Interviewer: What surface of the target does this binder cover?

Designer: A mostly helical patch on L-dopachrome isomerase from Spiruromorpha, where leucines and aromatic side chains lie among lysines and glutamates. The binder is a nanobody. However believable they seem, the structures and binding effects here are computed, not measured.

Interviewer: The target sequence is: MPLITLASNVLASGFPTDFSVQFTKLMAELLGKPISRITLLVTPSAQLSRGATQDPTCLIVIKSIGSFSADKNIKYSGSISEFIKKTLNIDPAYCIIHFLDLNPEDIGCNGTTMKELMKK

The starting nanobody is: EVQLVESGGGVVQPGRSLRLSCAASGFDFEFGILHWVRQAPGKGLEWIGNIIYGGGTDYNPSLKSLVTISRDDSTNTLYLQMNSLRAEDTAIYYCARGGVDHENLNFLYWGKGTLVTVSS

This is the structural model for those sequences.
Amino acid sequence: MPLITLASNVLASGFPTDFSVQFTKLMAELLGKPISRITLLVTPSAQLSRGATQDPTCLIVIKSIGSFSADKNIKYSGSISEFIKKTLNIDPAYCIIHFLDLNPEDIGCNGTTMKELMKK
Amino acid sequence: EVQLVESGGGVVQPGRSLRLSCAASGFDFEFGILHWVRQAPGKGLEWIGNIIYGGGTDYNPSLKSLVTISRDDSTNTLYLQMNSLRAEDTAIYYCARGGVDHENLNFLYWGKGTLVTVSS
């Protein structure tokens, strides 16, 4: 159950019409998860700065169960930064990503927790 | 829907080079994470390496000096270049599609494989 947020000071008009669909496809491939298990929130036109500048920037938080390690995160960061550069024209130095490992008991879904849904 | 078809296998003399191809369809190839895996006679599966969105590659350390993975997004084709082939490289070679994690070789989609026989 990956939970992903992306905020950017790039205006909504600067996002490709299918950005959420295409970014979800990339994340499904990178994490090896079905597209149907990915939840993505995109916040364009955000009041977001980096280094006290208004330069084009995005802040991405990727929460997932058991997906992250030092070596894997390097590959995720490289691939995501390339996608963001091509689609939003944001320099990789301004594509900031936070990888958060999730405990299944800390995720609510379908009136219960992911830990309860995963019991077998 | 998703199809992965390997080709380029055959009998080859020790010390020679060989390039394998994997024709892919049924998904957005550009975003795909694509792996090469082999199985020698009577042995288990051995991960060779992968290539990810943006062109990054990772290799099994024991094979890194002997193999190169590349792809052509215009023809939806994955390649495995193998150099200085030895009898122990005799195996069925598979292409597979999955996430960045390859520790359990639990990929979603597999080709049928192509046989490479290294024999004098």

Numbering runs sequentially along each chain, with no antibody scheme, and every edit is in the binder. What does p.Phe31Val do in CDR1?

Designer: Binder Phe31 rests against target Gln22, Lys25, Leu26 and Phe83. With valine, predicted binding is greatly reduced from the start. The variant has no reliable pose, so its contacts are unknown, but valine is probably too short to cover the surface the ring spans.

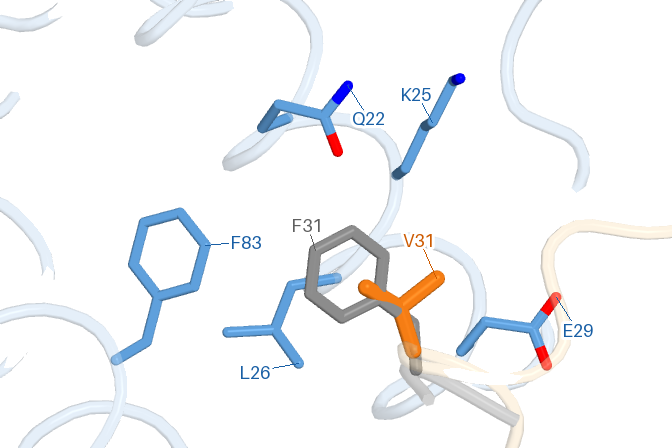
The edit p.Phe31Val, with the old side chain gray, the new one orange, and target Gln22, Lys25, Leu26 and Phe83 blue. Each close-up shows one of several predicted models, with close polar atoms joined by dashes; the discussion ignores those that don't recur across predictions.

Interviewer: What about p.Phe31Thr together with p.Arg97Tyr?

Designer: Besides that same ring, this replaces CDR3's Arg97, which forms a salt bridge with target Glu29. The variant ranks far lower than the start and cannot be placed with confidence. Losing the ring, the charge pair or both could be responsible.

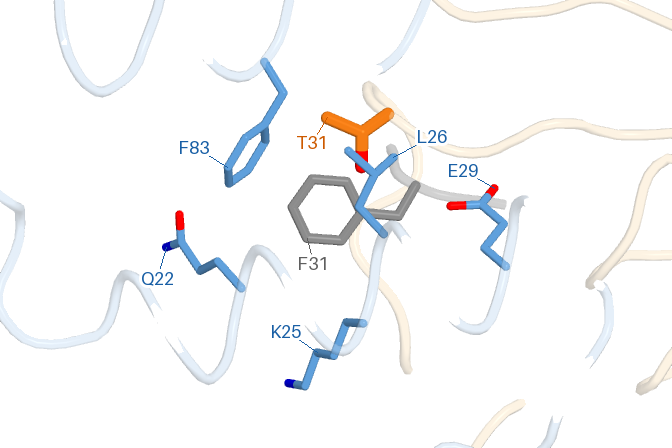
The edit p.Phe31Thr beside target Gln22, Lys25, Leu26 and Phe83.

Interviewer: How does p.Gly54Lys fare in CDR2?

Designer: Binder Gly54 only grazes target Glu82. Predicted binding is sharply reduced, and no dependable pose emerges. Lysine near a glutamate looks attractive, but there may be little room for a side chain, or the loop may need a backbone shape that glycine adopts most easily.

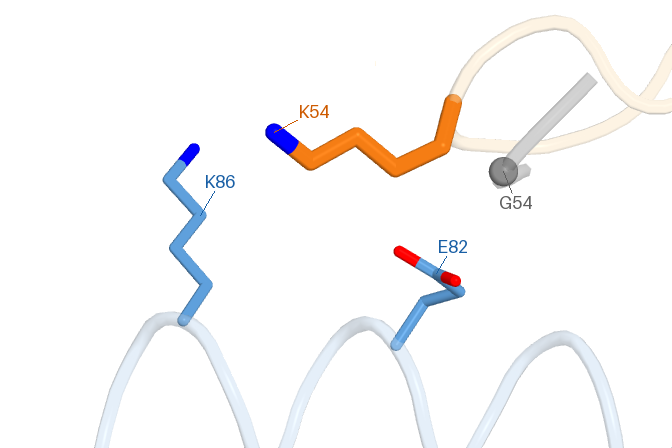
The edit p.Gly54Lys near target Glu82 and Lys86.

Interviewer: And p.Phe31Asn with p.Gly99Arg?

Designer: Binder Phe31 covers the patch around target Leu26 and Phe83, while CDR3's Gly99 brushes target Glu29, Leu30, Leu31 and Gly32. This pair ranks far below the start, with its placement uncertain. A polar amide may suit the oily patch poorly, and arginine may crowd a close approach, but the effects cannot be separated.

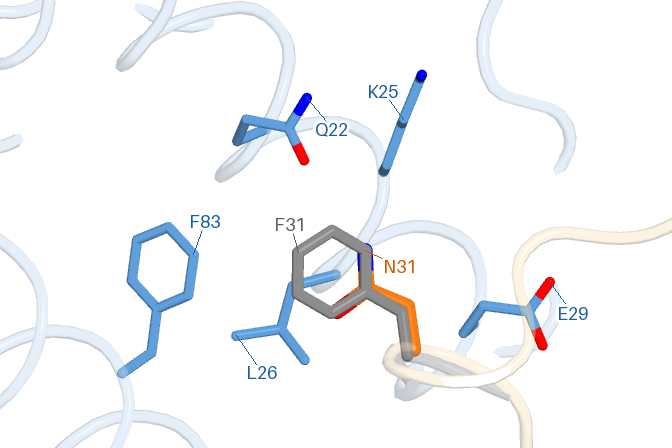
The edit p.Phe31Asn with target Gln22, Lys25, Leu26 and Phe83.

Interviewer: What happens with p.Phe31Lys alone?

Designer: Again the ring lying on target Gln22, Lys25, Leu26 and Phe83 goes. Predicted binding is greatly reduced, without a trustworthy pose. Lysine has length but no flat face, and its charge is probably unwelcome beside target Lys25.

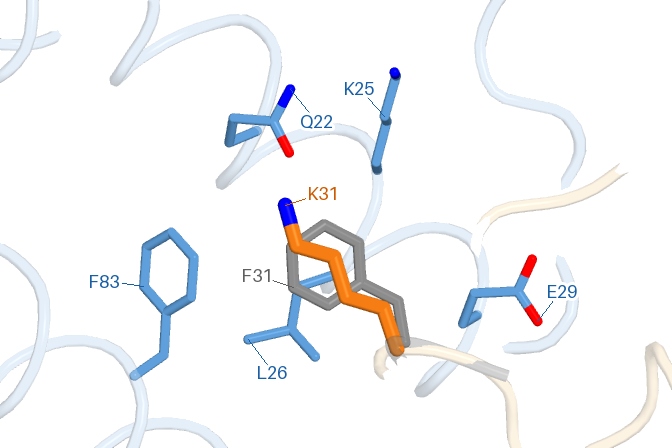
The p.Phe31Lys variant laid onto the earlier design's pose, with target Gln22, Lys25, Leu26 and Phe83.

Interviewer: Suppose p.Tyr53Phe is paired with p.Leu108Pro?

Designer: CDR2's Tyr53 lies against target Leu26, Ser79, Glu82 and Phe83, and its backbone hydrogen-bonds to that serine. CDR3's Leu108 has no lasting target contact. Predicted binding is essentially unchanged, so the start remains the running best. Binder Phe53 keeps the hydrogen bond and the packing, except against target Ser79. Binder Pro108 makes no steady contact, and binder Val100 slips off target Lys72. The tyrosine hydroxyl seems dispensable.

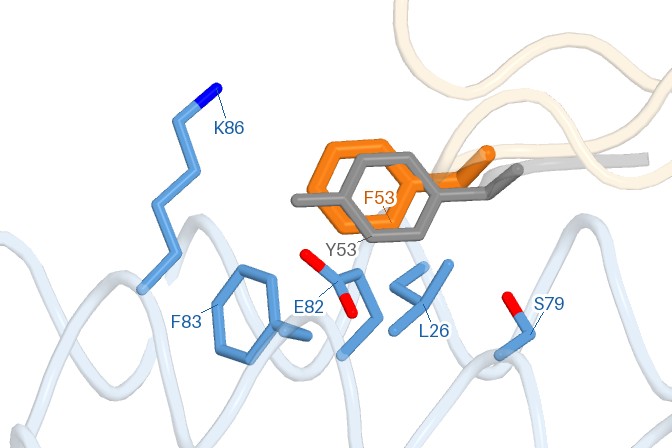
The edit p.Tyr53Phe among target Leu26, Ser79, Glu82 and Phe83.

Interviewer: What does p.Ile52Leu do?

Designer: Ile52, in CDR2, leans on target Lys75. The variant ranks higher and becomes the running best. Leucine touches the same lysine, so the contacts do not explain the gain. Moving the side chain's branch away from the backbone may ease the fit.

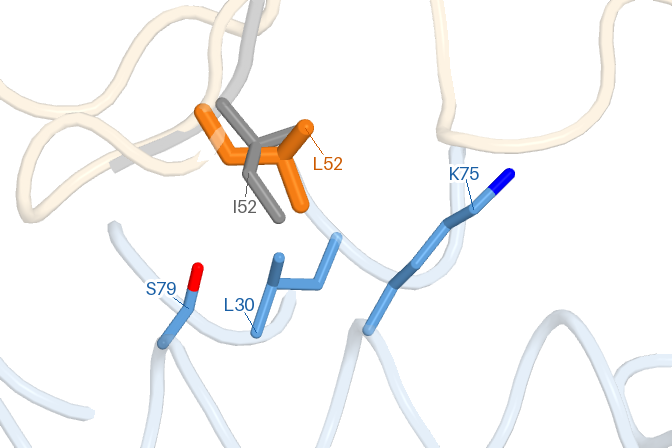
The edit p.Ile52Leu near target Leu30, Lys75 and Ser79.

Interviewer: With that leucine carried forward, how about p.Gly56Ile and p.Leu108Pro?

Designer: Neither CDR2's Gly56 nor CDR3's Leu108 touches the target consistently. Predicted binding is greatly improved, and both edits join the running best. Binder Ile56 now sits on target Gly78 and Ser79, while the proline still lacks a steady partner. Binder Leu52 gains target Leu30 and Ser79, although packing is lost between binder Tyr53 and target Ser79, and between binder Val100 and target Leu30 and Tyr76. The target's small glycine and serine plausibly leave a shelf for isoleucine to cover, but a contribution from the proline cannot be excluded.

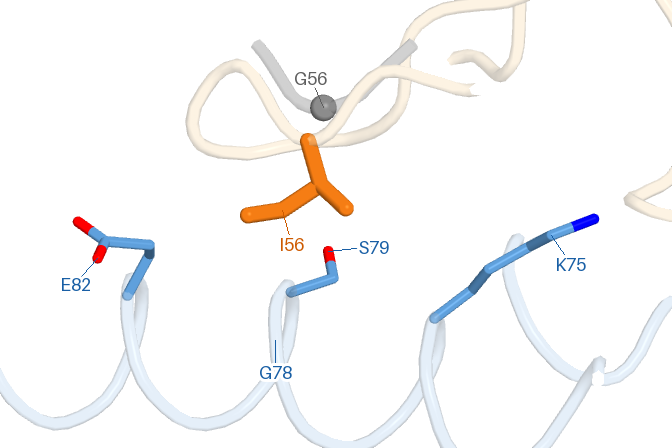
The edit p.Gly56Ile with target Lys75, Gly78, Ser79 and Glu82.

Interviewer: Where does p.Tyr53Ala rank?

Designer: Binder Tyr53 at this point contacts target Leu26, Glu82 and Phe83, with its backbone bonded to target Ser79. The variant ranks lower than the running best. Alanine retains only the hydrogen bond, which suggests that the ring's packing matters in itself.

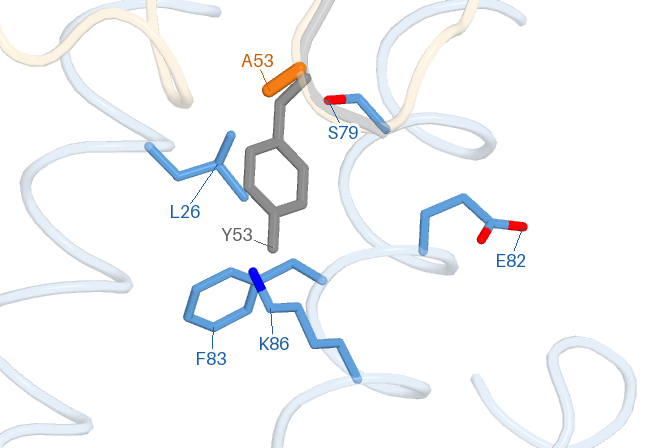
The edit p.Tyr53Ala beside target Leu26, Ser79, Glu82 and Phe83.

Interviewer: What comes of p.Ile33Val with p.Val100Ile?

Designer: CDR1's Ile33 touches target Leu30, and CDR3's Val100 now only skims target Leu30, Lys72, Lys75 and Tyr76. Predicted binding is improved, making this the running best. Binder Val33 meets target Glu29 as well as Leu30. Binder Ile100 settles against the residues valine skimmed, and its backbone hydrogen-bonds to that of target Leu30. Trimming one side chain while lengthening another may seat the loops better, though neither edit can claim the gain alone.

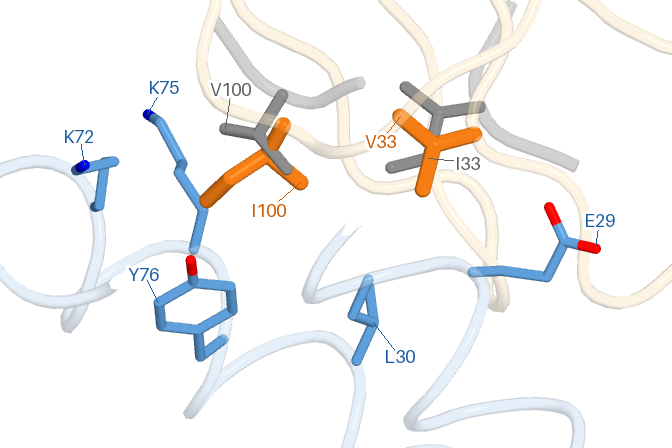
The edits p.Val100Ile and p.Ile33Val with target Glu29, Leu30, Lys72, Lys75 and Tyr76.

Interviewer: And p.Ile100Ala on that design?

Designer: It shortens the side chain lying on target Leu30, Lys72, Lys75 and Tyr76. Predicted binding is about unchanged, and isoleucine stays. Alanine loses that packing but preserves the backbone bond to target Leu30. Meanwhile target Lys75 gains contact with binder Ile56 and loses its salt bridge to binder Asp58. The backbone bond may matter more here than side-chain bulk.

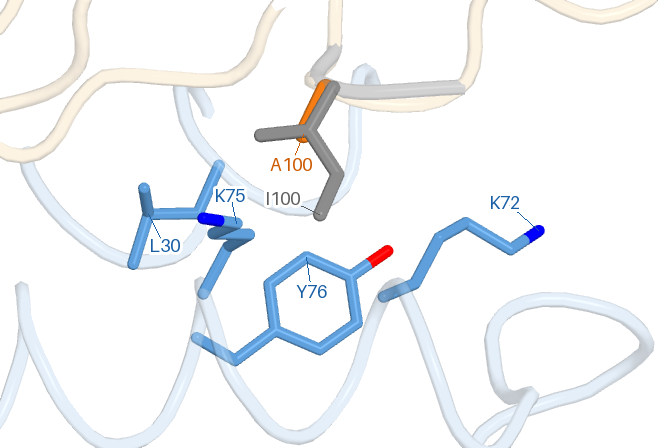
The edit p.Ile100Ala near target Leu30, Lys72, Lys75 and Tyr76.

Interviewer: How do p.Gly54Leu and p.Ile100Phe do together?

Designer: Binder Gly54 lies just within reach of target Glu82, and binder Ile100 nestles among target Leu30, Lys72, Lys75 and Tyr76. The variant ranks much lower. The new leucine contacts target Glu82, and the phenylalanine keeps the backbone bond to target Leu30 but stops packing against it. Binder Leu52 loses target Lys75 and Ser79, and binder Tyr53 loses its hydrogen bond. Added bulk at either site may be displacing CDR2.

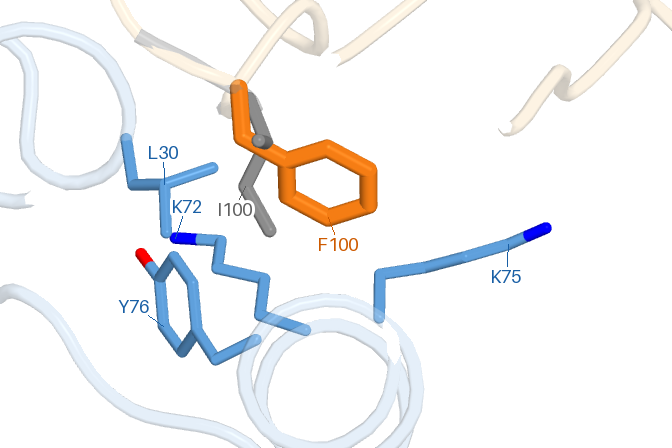
The edit p.Ile100Phe among target Leu30, Lys72, Lys75 and Tyr76.

Interviewer: What about p.Asp58Tyr with p.Asp101Tyr?

Designer: CDR2's Asp58 rests on target Lys75 and CDR3's Asp101 on target Lys72, each forming a salt bridge. Predicted binding is strongly reduced. The tyrosines still touch those lysines but cannot pair with their charges. That loss, or the extra bulk, is the likely cause, with each position's share unknown.

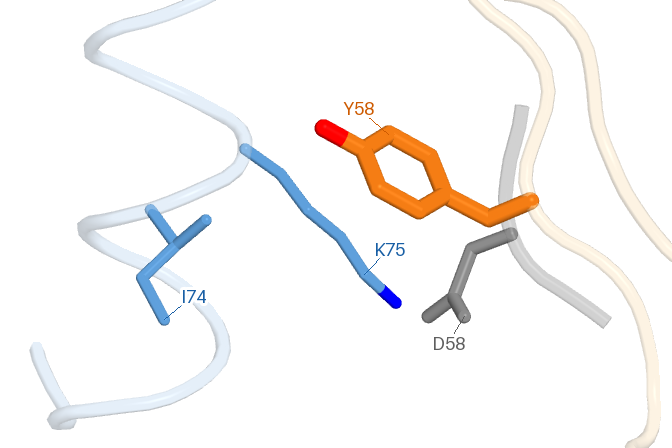
The edit p.Asp58Tyr beside target Ile74 and Lys75.

Interviewer: And p.Glu30Tyr with p.Asp58Glu?

Designer: CDR1's Glu30 makes a salt bridge to target Lys86, as binder Asp58 does to target Lys75. Predicted binding is roughly unchanged, and neither edit is kept. The tyrosine hydrogen-bonds to target Lys86, and the glutamate touches target Lys75 without bridging. These particular bridges may be expendable when a polar partner or nearby negative charge remains.

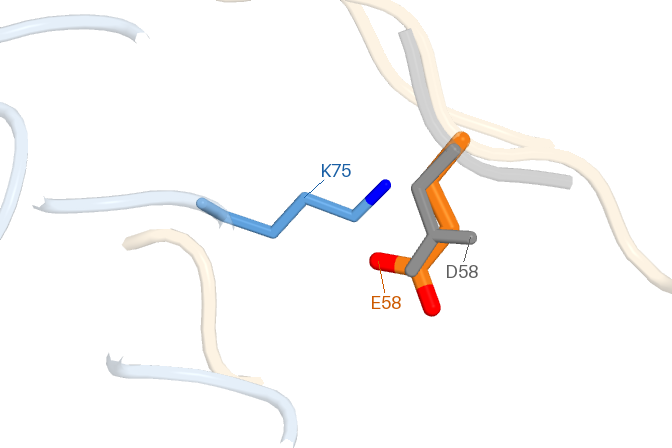
The edit p.Asp58Glu next to target Lys75.

Interviewer: What follows from p.Asp28Trp with p.Phe31Lys?

Designer: In CDR1, Asp28 pairs with the charge of target Lys25, and binder Phe31 covers target Gln22, Lys25, Leu26 and Phe83. This variant ranks lower. Tryptophan lies against target Lys25 and Ile35. The new lysine hydrogen-bonds to target Gln22 and keeps the ring's partners except target Phe83, while binder Val33 loses target Glu29. The new contacts apparently fail to repay the lost ring and salt bridge. The drop is milder than with p.Phe31Lys alone, perhaps owing to the tryptophan or the edits accumulated since.

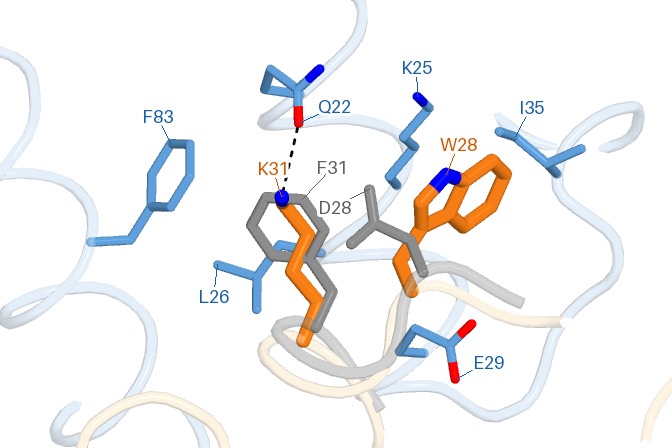
The edits p.Phe31Lys and p.Asp28Trp with target Gln22, Lys25, Leu26, Ile35 and Phe83.

Interviewer: How does p.Tyr53Val compare with the running best?

Designer: It replaces the ring that spans target Leu26, Glu82 and Phe83. Predicted binding is greatly reduced. Valine holds the backbone bond to target Ser79 but packs only against target Leu26, and binder Ile100 loses its packing with target Leu30. Again the ring appears important. The contacts do not clearly explain why valine fares worse than alanine, though branching beside the backbone might strain the loop.

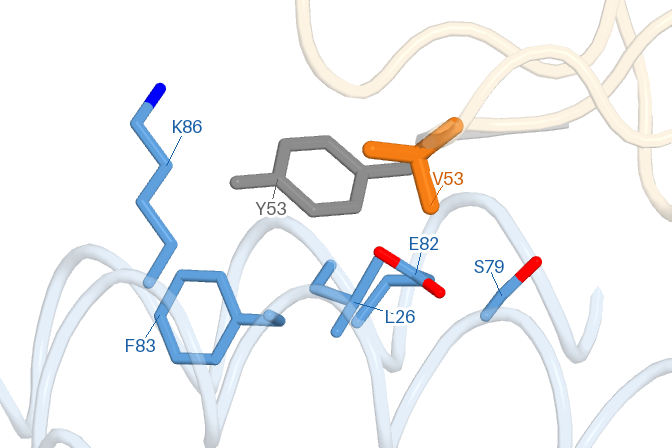
The edit p.Tyr53Val near target Leu26, Ser79, Glu82 and Phe83.

Interviewer: What of p.Ile56Trp with p.Asp58Gln?

Designer: Binder Ile56 covers target Gly78 and Ser79, and binder Asp58 bridges to target Lys75. The pair ranks lower. Tryptophan touches only target Gly78, and glutamine stays against the lysine without a charge pair. A large rigid ring may fit the shelf poorly, the missing charge may cost something, or both.

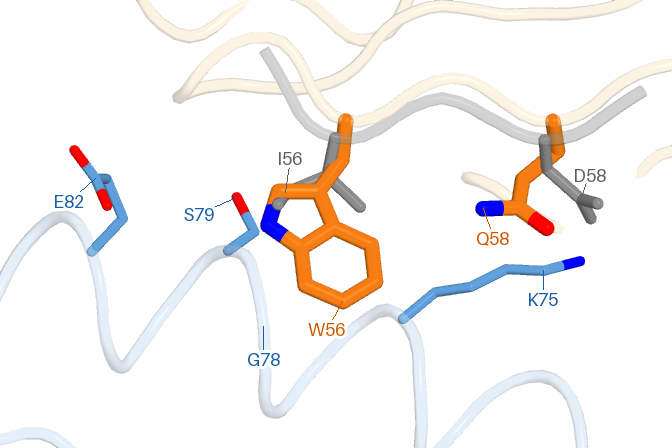
The edits p.Ile56Trp and p.Asp58Gln with target Lys75, Gly78, Ser79 and Glu82.

Interviewer: What happens with p.Glu30Thr and p.Gly54Asn?

Designer: Binder Glu30 pairs with target Lys86, and binder Gly54 lightly brushes target Glu82. Predicted binding is heavily reduced, leaving no reliable pose. Every replacement of this glycine accompanies a large drop, consistent with a need for its size or flexibility, although the edit to the glutamate could contribute here.

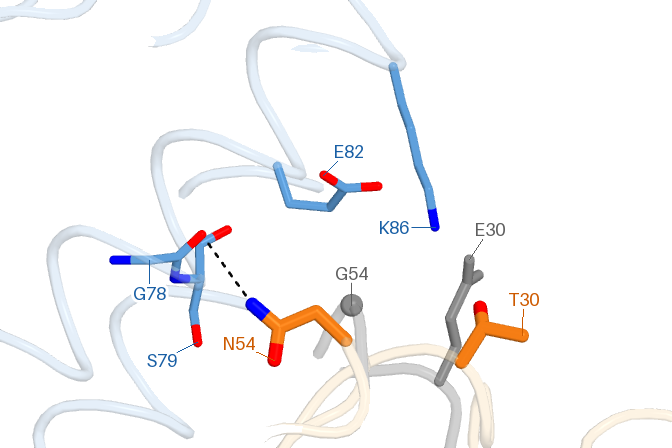
The edits p.Gly54Asn and p.Glu30Thr near target Gly78, Ser79, Glu82 and Lys86.

Interviewer: And p.Ile100Glu?

Designer: Binder Ile100 contacts target Leu30, Lys72, Lys75 and Tyr76. With glutamate, predicted binding is practically unchanged, so the running best stands. The backbone bond to target Leu30 survives, as does packing against target Lys75 and Tyr76. That lysine also gains a salt bridge to the glutamate and contact with binder Ile56. The charge pair may offset lost packing, or, as alanine suggests, this side chain may simply matter little.

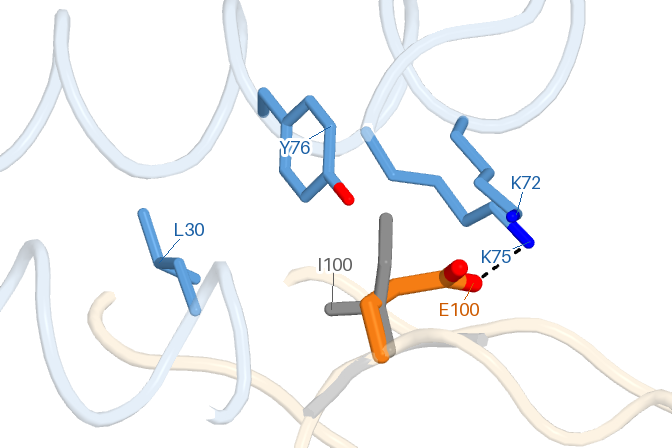
The edit p.Ile100Glu beside target Leu30, Lys72, Lys75 and Tyr76.

Interviewer: Which design ranks highest overall?

Designer: The one carrying p.Ile33Val, p.Ile52Leu, p.Gly56Ile, p.Val100Ile and p.Leu108Pro. It ranks far higher than the start, and its interface is predicted with confidence.

Its sequence is: EVQLVESGGGVVQPGRSLRLSCAASGFDFEFGVLHWVRQAPGKGLEWIGNILYGGITDYNPSLKSLVTISRDDSTNTLYLQMNSLRAEDTAIYYCARGGIDHENLNFPYWGKGTLVTVSS

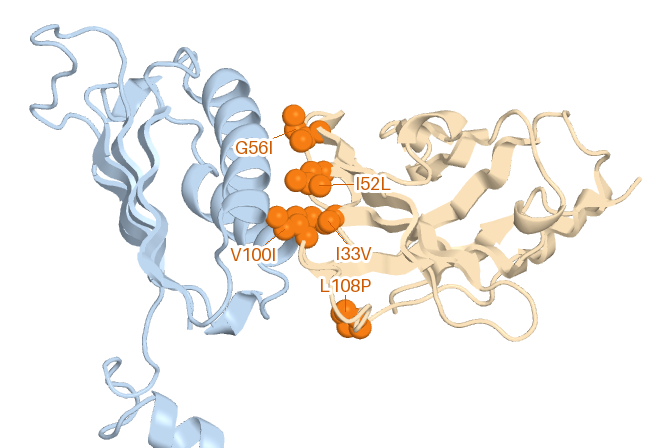
The whole final complex, with the target pale blue, the binder pale orange and the side chains that differ from the start as orange spheres.

Interviewer: So what does this target want from a binder?

Designer: The predictions favor aromatic rings at binder positions 31 and 53, both lying over target Leu26 and Phe83. That means phenylalanine at 31 and tyrosine, or probably phenylalanine, at 53. In CDR2 they also favor leucine at 52, glycine at 54 and, with the caveat that it arrives alongside binder Pro108, isoleucine at 56 over target Gly78 and Ser79. Binder Val33 and Ile100 are favored as a pair around target Leu30, though position 100 also accepts alanine or glutamate with its backbone bond intact.

Around this core, the top design matches charges: binder Asp28, Glu30, Asp58 and Asp101 face target Lys25, Lys86, Lys75 and Lys72 respectively, and binder Arg97 faces target Glu29. Those positions change only in paired edits, so their individual worth is uncertain, and some bridges appear replaceable. The predictions argue against small or polar substitutes for the rings, any side chain at binder position 54, and exchanging both binder Asp58 and Asp101 for bulky neutral residues.